# A nanobody against a bacterial CRM domain-containing protein

The target is a CRM domain-containing protein from bacteria.

Target sequence: MTLNKAQLKTLKQLSHHLEPIILMGGKGLTEAVHKEIDLALDSHELIKIKLSSKEKAEKELLAETICKKHDATLIAQIGHVITIYRKSQKPSDSEGA

Starting nanobody, numbered sequentially along the chain: QVQLVESGGGLVQAGGSLRLSCAASGFTGSIYRMHWYRQAPGKEREWVAAIKWKDGSTHYADSVKGRFTISRDNAKNTVYLQMNSLKPEDTAVYYCNVVEEGSWGYLEDYWGQGTQVTVSA

Predicted complex (target, then binder):
């Protein structure tokens, strides 16, 4: 999904007050962390993730990996925290059945 | 340290039901979410269902929606998976995964050893 400049500016503004909802632990970007990211994007669309790496190049690779895997757009990256966006195509994953 | 004990697997005929349990212990933080995954022989492990510990909200893979129900017992730190209308393609080792949240909010996850579910035609 491609966002125009106005959409990006709006999302950056909305994200300023958000706290990271996913803080990566010592095991890093595990299968379970990937699933947590997917569920968080479905629930909130715009989230912050605190990355586990202190190395600039590794942080950039992690951000790219996460965005590609989850079809998400990188909105901002400040220090160890990235802000990503994915428009939800469904309501909650919980079914009303 | 963190231990997950799965139970409830077995052999069942297509159309039948099984109930899996997973009891968690040994964590120093709090349970954030518990998941069920499964792995069929020769295939990659796939996510099945999850329940957020605090509010009980649930999520399901499309392949199991309407047939499987995840639930929890907060007092026992136990998650359940009720599997109904079972199909041969549900045959797999089912794994419990707990996502623990530490005091600073960092997430760590742990796996159980798995329990075999076999669904005969």
């Amino acid at each position: 999904m491609t966002l125009n400049k106005a959409q990006l500016k709006t999302l950056k503004q909305l994200s300023h007050h958000l706290e990271p909802i996913i803080l990566m632990g010592g095991k890093g970007l595990t299968e379970a962390v990937h699933k947590e990211i997917d569920l968080a994007l479905d629930s909130h669309e715009l989230i912050k993730i605190k990355l586990s790496s202190k190395e600039k190049a590794e942080k950039e690779l992690l951000a790219e990996t996460i965005c590609k895997k989850h079809d998400a757009t990188l909105i901002a990256q400040i220090g160890h925290v990235i802000t990503i966006y994915r428009k939800s195509q469904k309501p909650s994953d919980s079914e009303g059945a | 340290q963190v231990q997950l004990v799965e139970s409830g697997g077995g052999l069942v005929q297509a159309g039948g039901s099984l109930r899996l349990s997973c009891a968690a212990s040994g964590f120093t933080g709090s349970i954030y979410r518990m998941h069920w995954y499964r792995q069929a022989p020769g295939k990659e492990r796939e996510w099945v269902a999850a329940i957020k510990w605090k509010d009980g909200s649930t999520h399901y893979a499309d392949s199991v929606k309407g047939r499987f129900t995840i639930s929890r017992d907060n007092a026992k730190n136990t998650v359940y998976l009720q599997m109904n209308s079972l199909k041969p393609e549900d045959t797999a080792v089912y794994y419990c995964n707990v996502v623990e949240e530490g005091s600073w909010g960092y997430l760590e996850d742990y796996w159980g050893q798995g329990t075999q579910v076999t669904v005969s035609a």

All structures and binding outcomes described here are computed predictions, and none comes from an experiment.

## CDR1 and CDR3 at the target's helix and loop

The first variant combines Y32S in CDR1 with N97F in CDR3, and it scores far below the starting design, which serves as the template. In the template, binder Tyr32 rests against target Glu36, while binder Asn97 only grazes target Ala32. The variant cannot be placed on the target with confidence. Removing one ring may cost packing and adding the other may cause crowding, but the two effects cannot be separated.

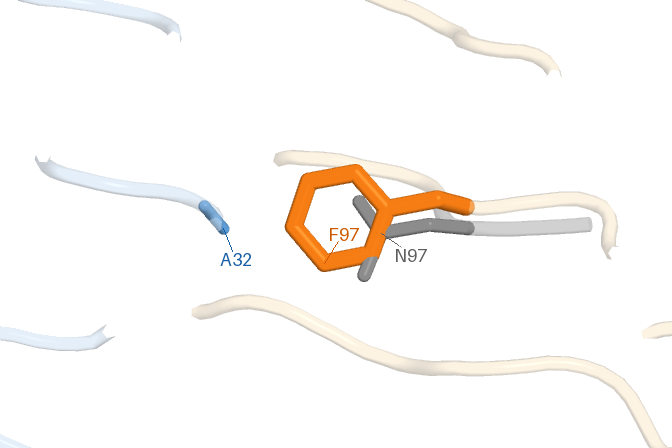
N97F beside target Ala32, with the old side chain in gray, the new one in orange and the target in blue. Dashes in these pictures mark polar contacts in a single prediction; the discussion ignores those that don't recur across predictions.

D109G, in CDR3, also scores far below the template. Binder Asp109 hydrogen-bonds to target Thr30, lies against target Ala32 and uses its backbone to bond to target Lys27. With glycine, no reliable binding mode emerges. The carboxylate probably anchors CDR3 where the target's loop runs into its helix.

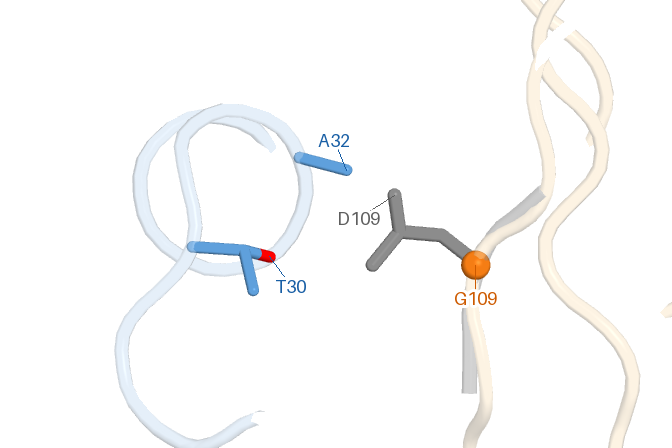
D109G overlaid on the template's pose, with target Thr30 and Ala32.

With Y106H in CDR3, the variant scores about level with the template and is not adopted. Binder Tyr106 covers target Leu23, Gly25 and Lys50 and hydrogen-bonds to the lysine. In a shifted pose, histidine gives up Lys50 but lies on target Leu23, Met24 and Gly25. A flat ring over this stretch seems to matter more than the bond to Lys50.

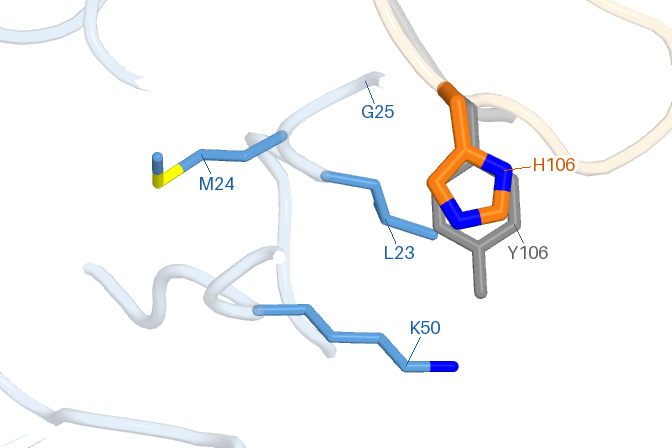
Y106H with target Leu23, Met24, Gly25 and Lys50.

Pairing Y32H in CDR1 with K52R in CDR2 gives a variant that scores above the template and replaces it. Where binder Tyr32 merely leans on target Glu36, His32 forms a hydrogen bond, a natural partnership between an imidazole donor and a carboxylate. Neither lysine nor arginine at binder position 52 holds a steady contact here. The new bond is a plausible source of the gain, although neither change is tested alone.

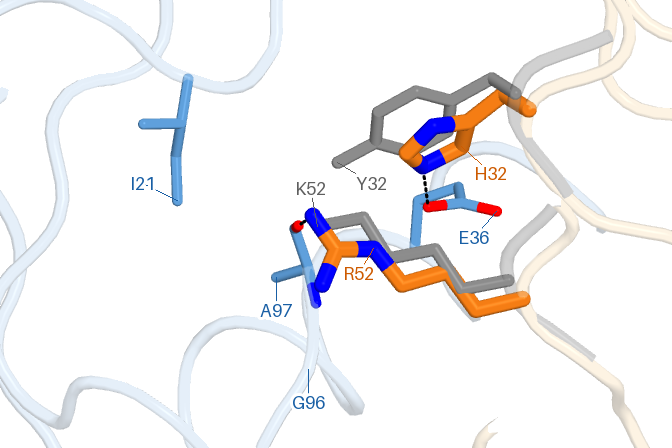
Y32H and K52R with target Ile21, Glu36, Gly96 and Ala97.

R33H, next along CDR1, scores below the new template. Binder Arg33 lies across target Glu36 and Leu39 and forms a salt bridge with the glutamate. Histidine keeps both packing contacts but offers only a hydrogen bond in place of the bridge. Since histidine is mostly uncharged at neutral pH, the loss suggests that a full positive charge is useful here.

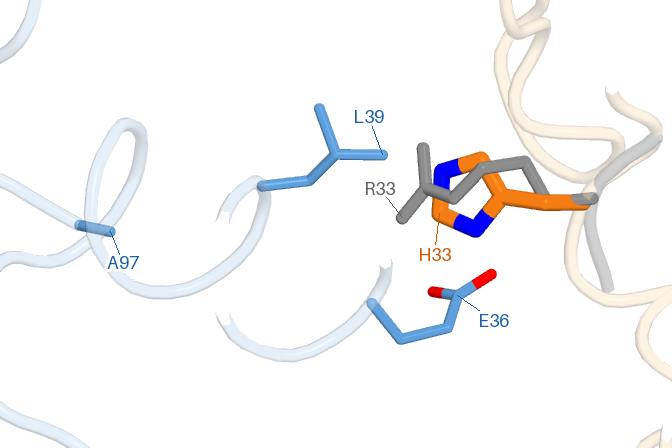
R33H with target Glu36, Leu39 and Ala97.

## CDR3 along the target's glycine-rich loop

The conservative change D109E scores far below the template. The contacts of binder Asp109 with target Lys27, Thr30 and Ala32 give way to an uncertain pose. Glutamate keeps the charge but adds a methylene group, so the site appears to need a carboxylate at the particular reach of aspartate.

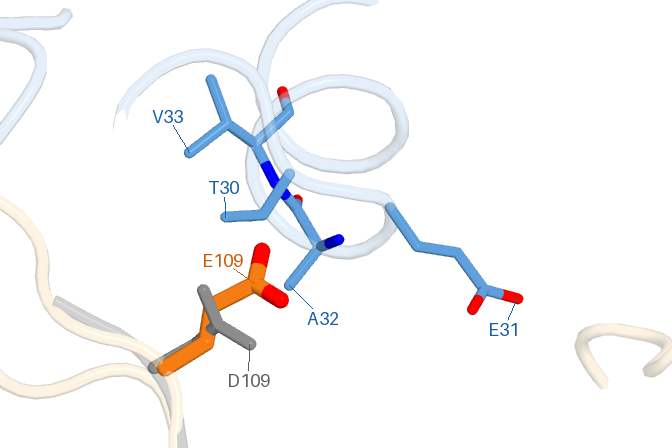
D109E overlaid on the template's pose, with target Thr30, Glu31, Ala32 and Val33.

The reverse exchange one position earlier, E108D, scores above the template and is carried forward. Binder Glu108 sits against target Gly25 and hydrogen-bonds to the backbone of Gly26. Aspartate preserves both contacts and also engages target Lys27, through packing and a bond to its backbone. The shorter side chain apparently fits the loop's backbone NH groups better. The gain comes even though binder His35 loses its hydrogen bond to target Glu36 and binder Val99 loosens against the same residue.

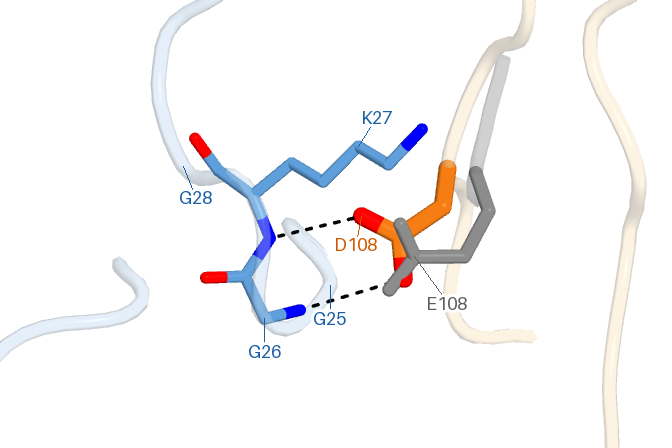
E108D with target Gly25, Gly26, Lys27 and Gly28.

Y106V scores far below this template. Valine only brushes target Leu23, Met24 and Gly25, and the tyrosine's contacts with target Lys50 vanish. Binder Asp108 also stops packing against target Lys27, although binder His35 regains its bond to target Glu36. Given that histidine is tolerated, a short, branched side chain probably lacks the reach and flat face needed here.

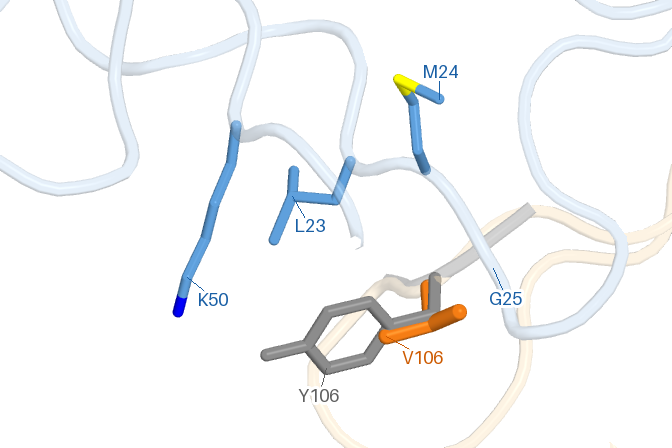
Y106V with target Leu23, Met24, Gly25 and Lys50.

Changing another CDR3 tyrosine, Y110I, leaves the variant far below the template too. Binder Tyr110 lies against target Lys27, whereas isoleucine hardly reaches it. Aromatic faces suit the long aliphatic stem and positive tip of lysine, which may explain the difference. Binder His35 and Val99 recover their contacts with target Glu36, but this does not compensate.

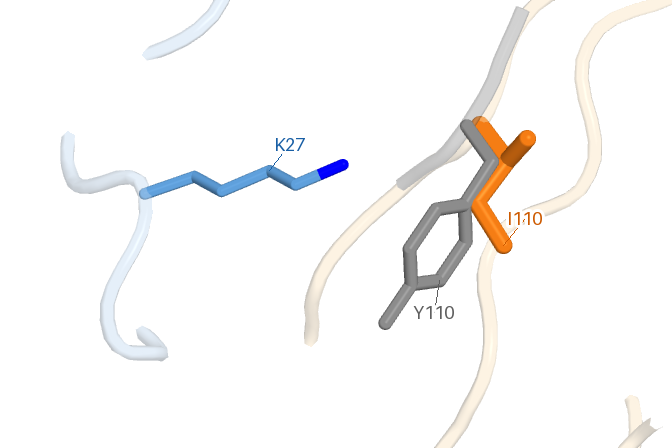
Y110I beside target Lys27.

For G105T, also in CDR3, the score falls far below the template's. Binder Gly105 has only a marginal contact with target Leu23. With threonine the pose shifts, the new residue grazes target Lys68, and binder Tyr106 loses both target Leu23 and Lys50. Glycine may permit a backbone conformation that presents the neighboring ring, a role that its own contacts would not reveal.

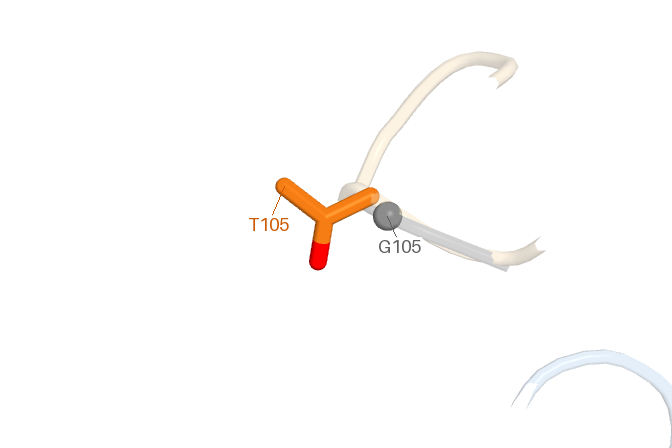
G105T with the earlier binder overlaid on the variant's pose and no target residue near enough to draw.

## Polar side chains across the three CDRs

A variant carrying R52Y in CDR2 and D109S in CDR3 scores far below the template. Binder Arg52 has no stable partner in the template, while binder Asp109 engages target Lys27, Thr30 and Ala32. The variant yields no dependable pose. Losing the aspartate would fit the other results at position 109, but the new tyrosine could also contribute.

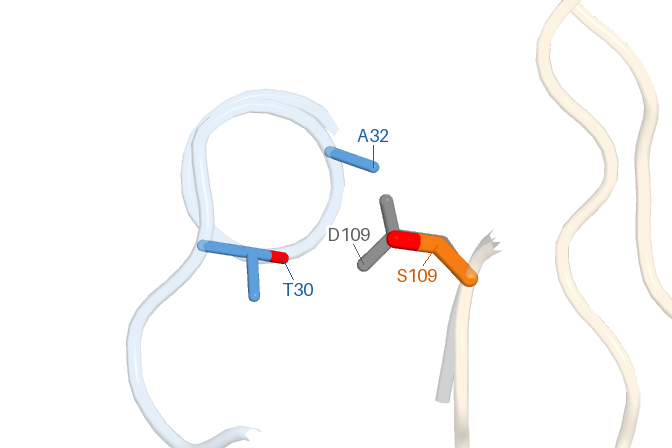
D109S overlaid on the template's pose, with target Thr30 and Ala32.

Together, R33E in CDR1 and H59N in CDR2 score far below the template. Binder Arg33 and His59 both contact target Leu39, and the arginine also pairs with target Glu36. After the changes, the complex is not predicted with confidence. A glutamate facing Glu36 should be repelled, and asparagine offers the leucine less surface, though their separate costs are unknown.

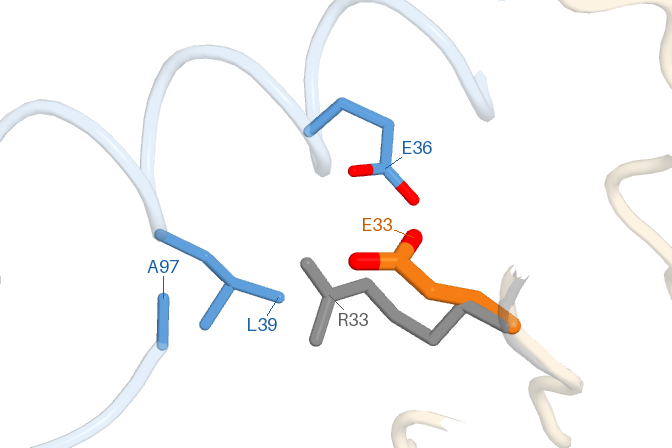
R33E overlaid on the template's pose, with target Glu36, Leu39 and Ala97.

Back in CDR3, D108G scores far below the template. Binder Asp108 nestles against target Gly25 and Lys27 and bonds to the backbone of Gly26 and Lys27. Glycine has no side chain to do either job, and the pose becomes uncertain.

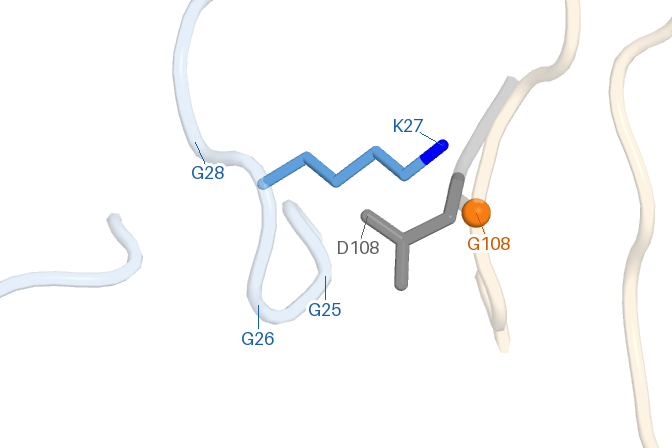
D108G overlaid on the template's pose, with target Gly25, Gly26, Lys27 and Gly28.

D108V likewise comes in far below the template, again without a convincing pose. Valine restores bulk, but its side chain cannot accept the hydrogen bonds that aspartate takes from the target's loop. Filling the space is evidently not enough.

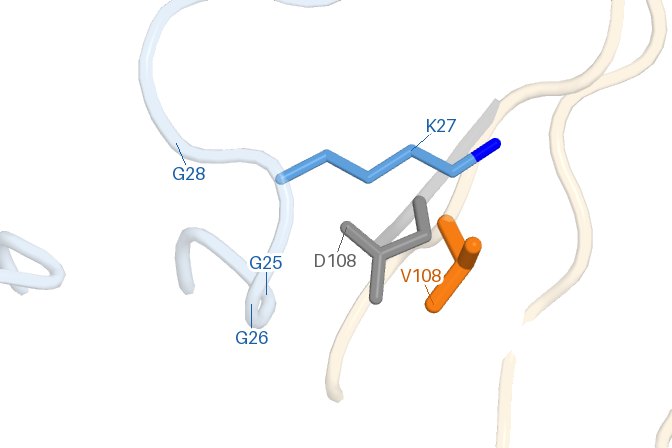
D108V overlaid on the template's pose, with target Gly25, Gly26, Lys27 and Gly28.

In CDR1, R33Y scores far below the template. The salt bridge from binder Arg33 to target Glu36 is no longer possible, and no trustworthy arrangement is found. Tyrosine is uncharged and larger than histidine, so it may combine the loss of charge with a poor fit beside target Leu39.

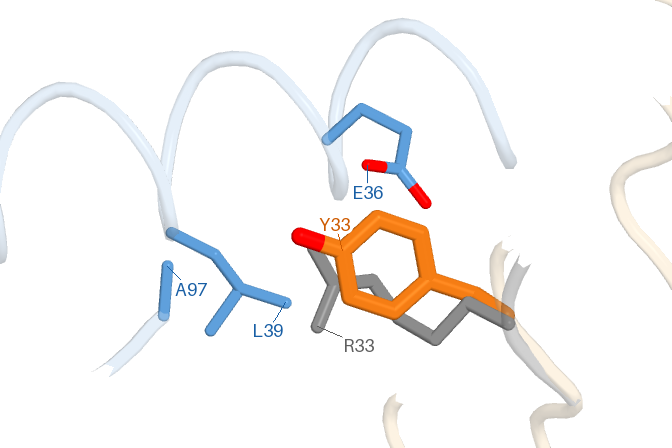
R33Y overlaid on the template's pose, with target Glu36, Leu39 and Ala97.

The small polar replacement D108S puts the variant far below the template. A pose is still predicted, but serine keeps none of the aspartate's contacts with target Gly25, Gly26 and Lys27. Binder His35 and Val99 return to target Glu36, again without rescuing the design. Since only aspartate and glutamate serve well here, the loop appears to favor a carboxylate.

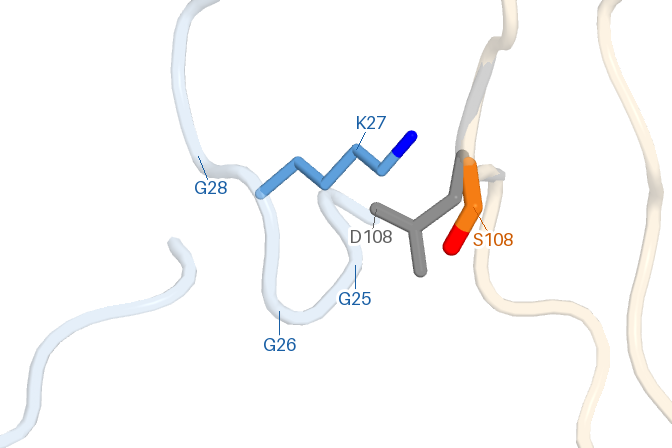
D108S with target Gly25, Gly26, Lys27 and Gly28.

## The margins of the CDR3 contact

W104G scores above the template and takes its place. Binder Trp104 only skims target Leu23, and glycine does the same, so the contacts do not explain the gain. Removing a bulky, little-used ring may let CDR3 settle more easily, but that is conjecture.

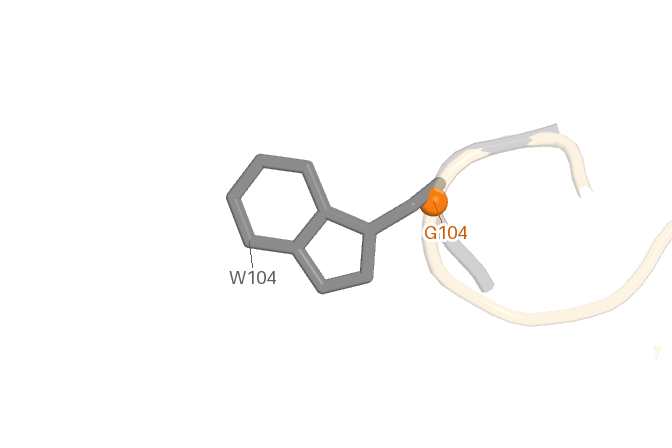
W104G, with no target residue near enough to draw.

With V99S, the variant scores far below the template, which is retained. Binder Val99 lightly touches target Ala32 and Glu36, whereas serine has no lasting contact. Such slight contacts hardly account for so large a drop. The branched, nonpolar valine may also support the base of CDR3.

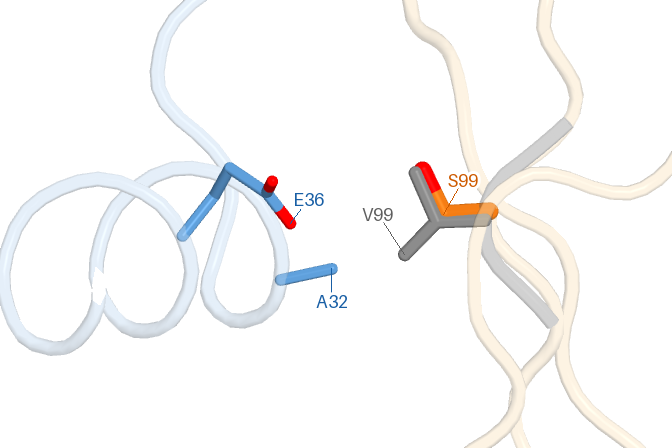
V99S with target Ala32 and Glu36.

## The interface as a whole

The best design carries Y32H, K52R, W104G and E108D. It scores far above the starting nanobody, and its interface is predicted with confidence.

Final sequence: QVQLVESGGGLVQAGGSLRLSCAASGFTGSIHRMHWYRQAPGKEREWVAAIRWKDGSTHYADSVKGRFTISRDNAKNTVYLQMNSLKPEDTAVYYCNVVEEGSGGYLDDYWGQGTQVTVSA

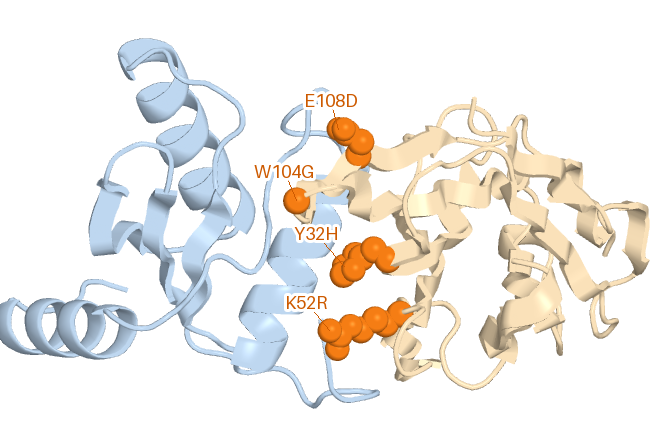
The whole final complex, with the target in pale blue, the binder in pale orange and the side chains that differ from the start as orange spheres.

Along the target's glycine-rich loop, the predictions favor a closely fitted CDR3. The backbone of binder Leu107 pairs with that of target Leu23 and Gly25. Binder Asp108 bonds to the backbone of target Gly26 and Lys27, and binder Asp109 to target Thr30, with aspartate preferred over glutamate at both positions. Rings flank this segment: tyrosine or histidine at 106 over target Leu23, and tyrosine at 110 against target Lys27.

On the target's helix, the predictions favor positive charge and hydrogen-bond donors facing Glu36, supplied by binder Arg33 and His32. Binder His59 covers target Leu39, and His35 and Trp47 lie against target Lys35. Framework Tyr37, Arg45 and Trp111 surround target Glu31, with Arg45 forming a salt bridge, though these three are never varied. In the final model, binder Arg52 also bonds to the backbone of target Ala97.

The changes to avoid, by these predictions, are removing either carboxylate, lengthening Asp109, replacing Arg33, and trading the rings at 106 and 110 for branched aliphatic side chains. Binder Gly105 and Val99 are also best kept despite their faint contacts, while position 104 is predicted to do better with glycine than with tryptophan.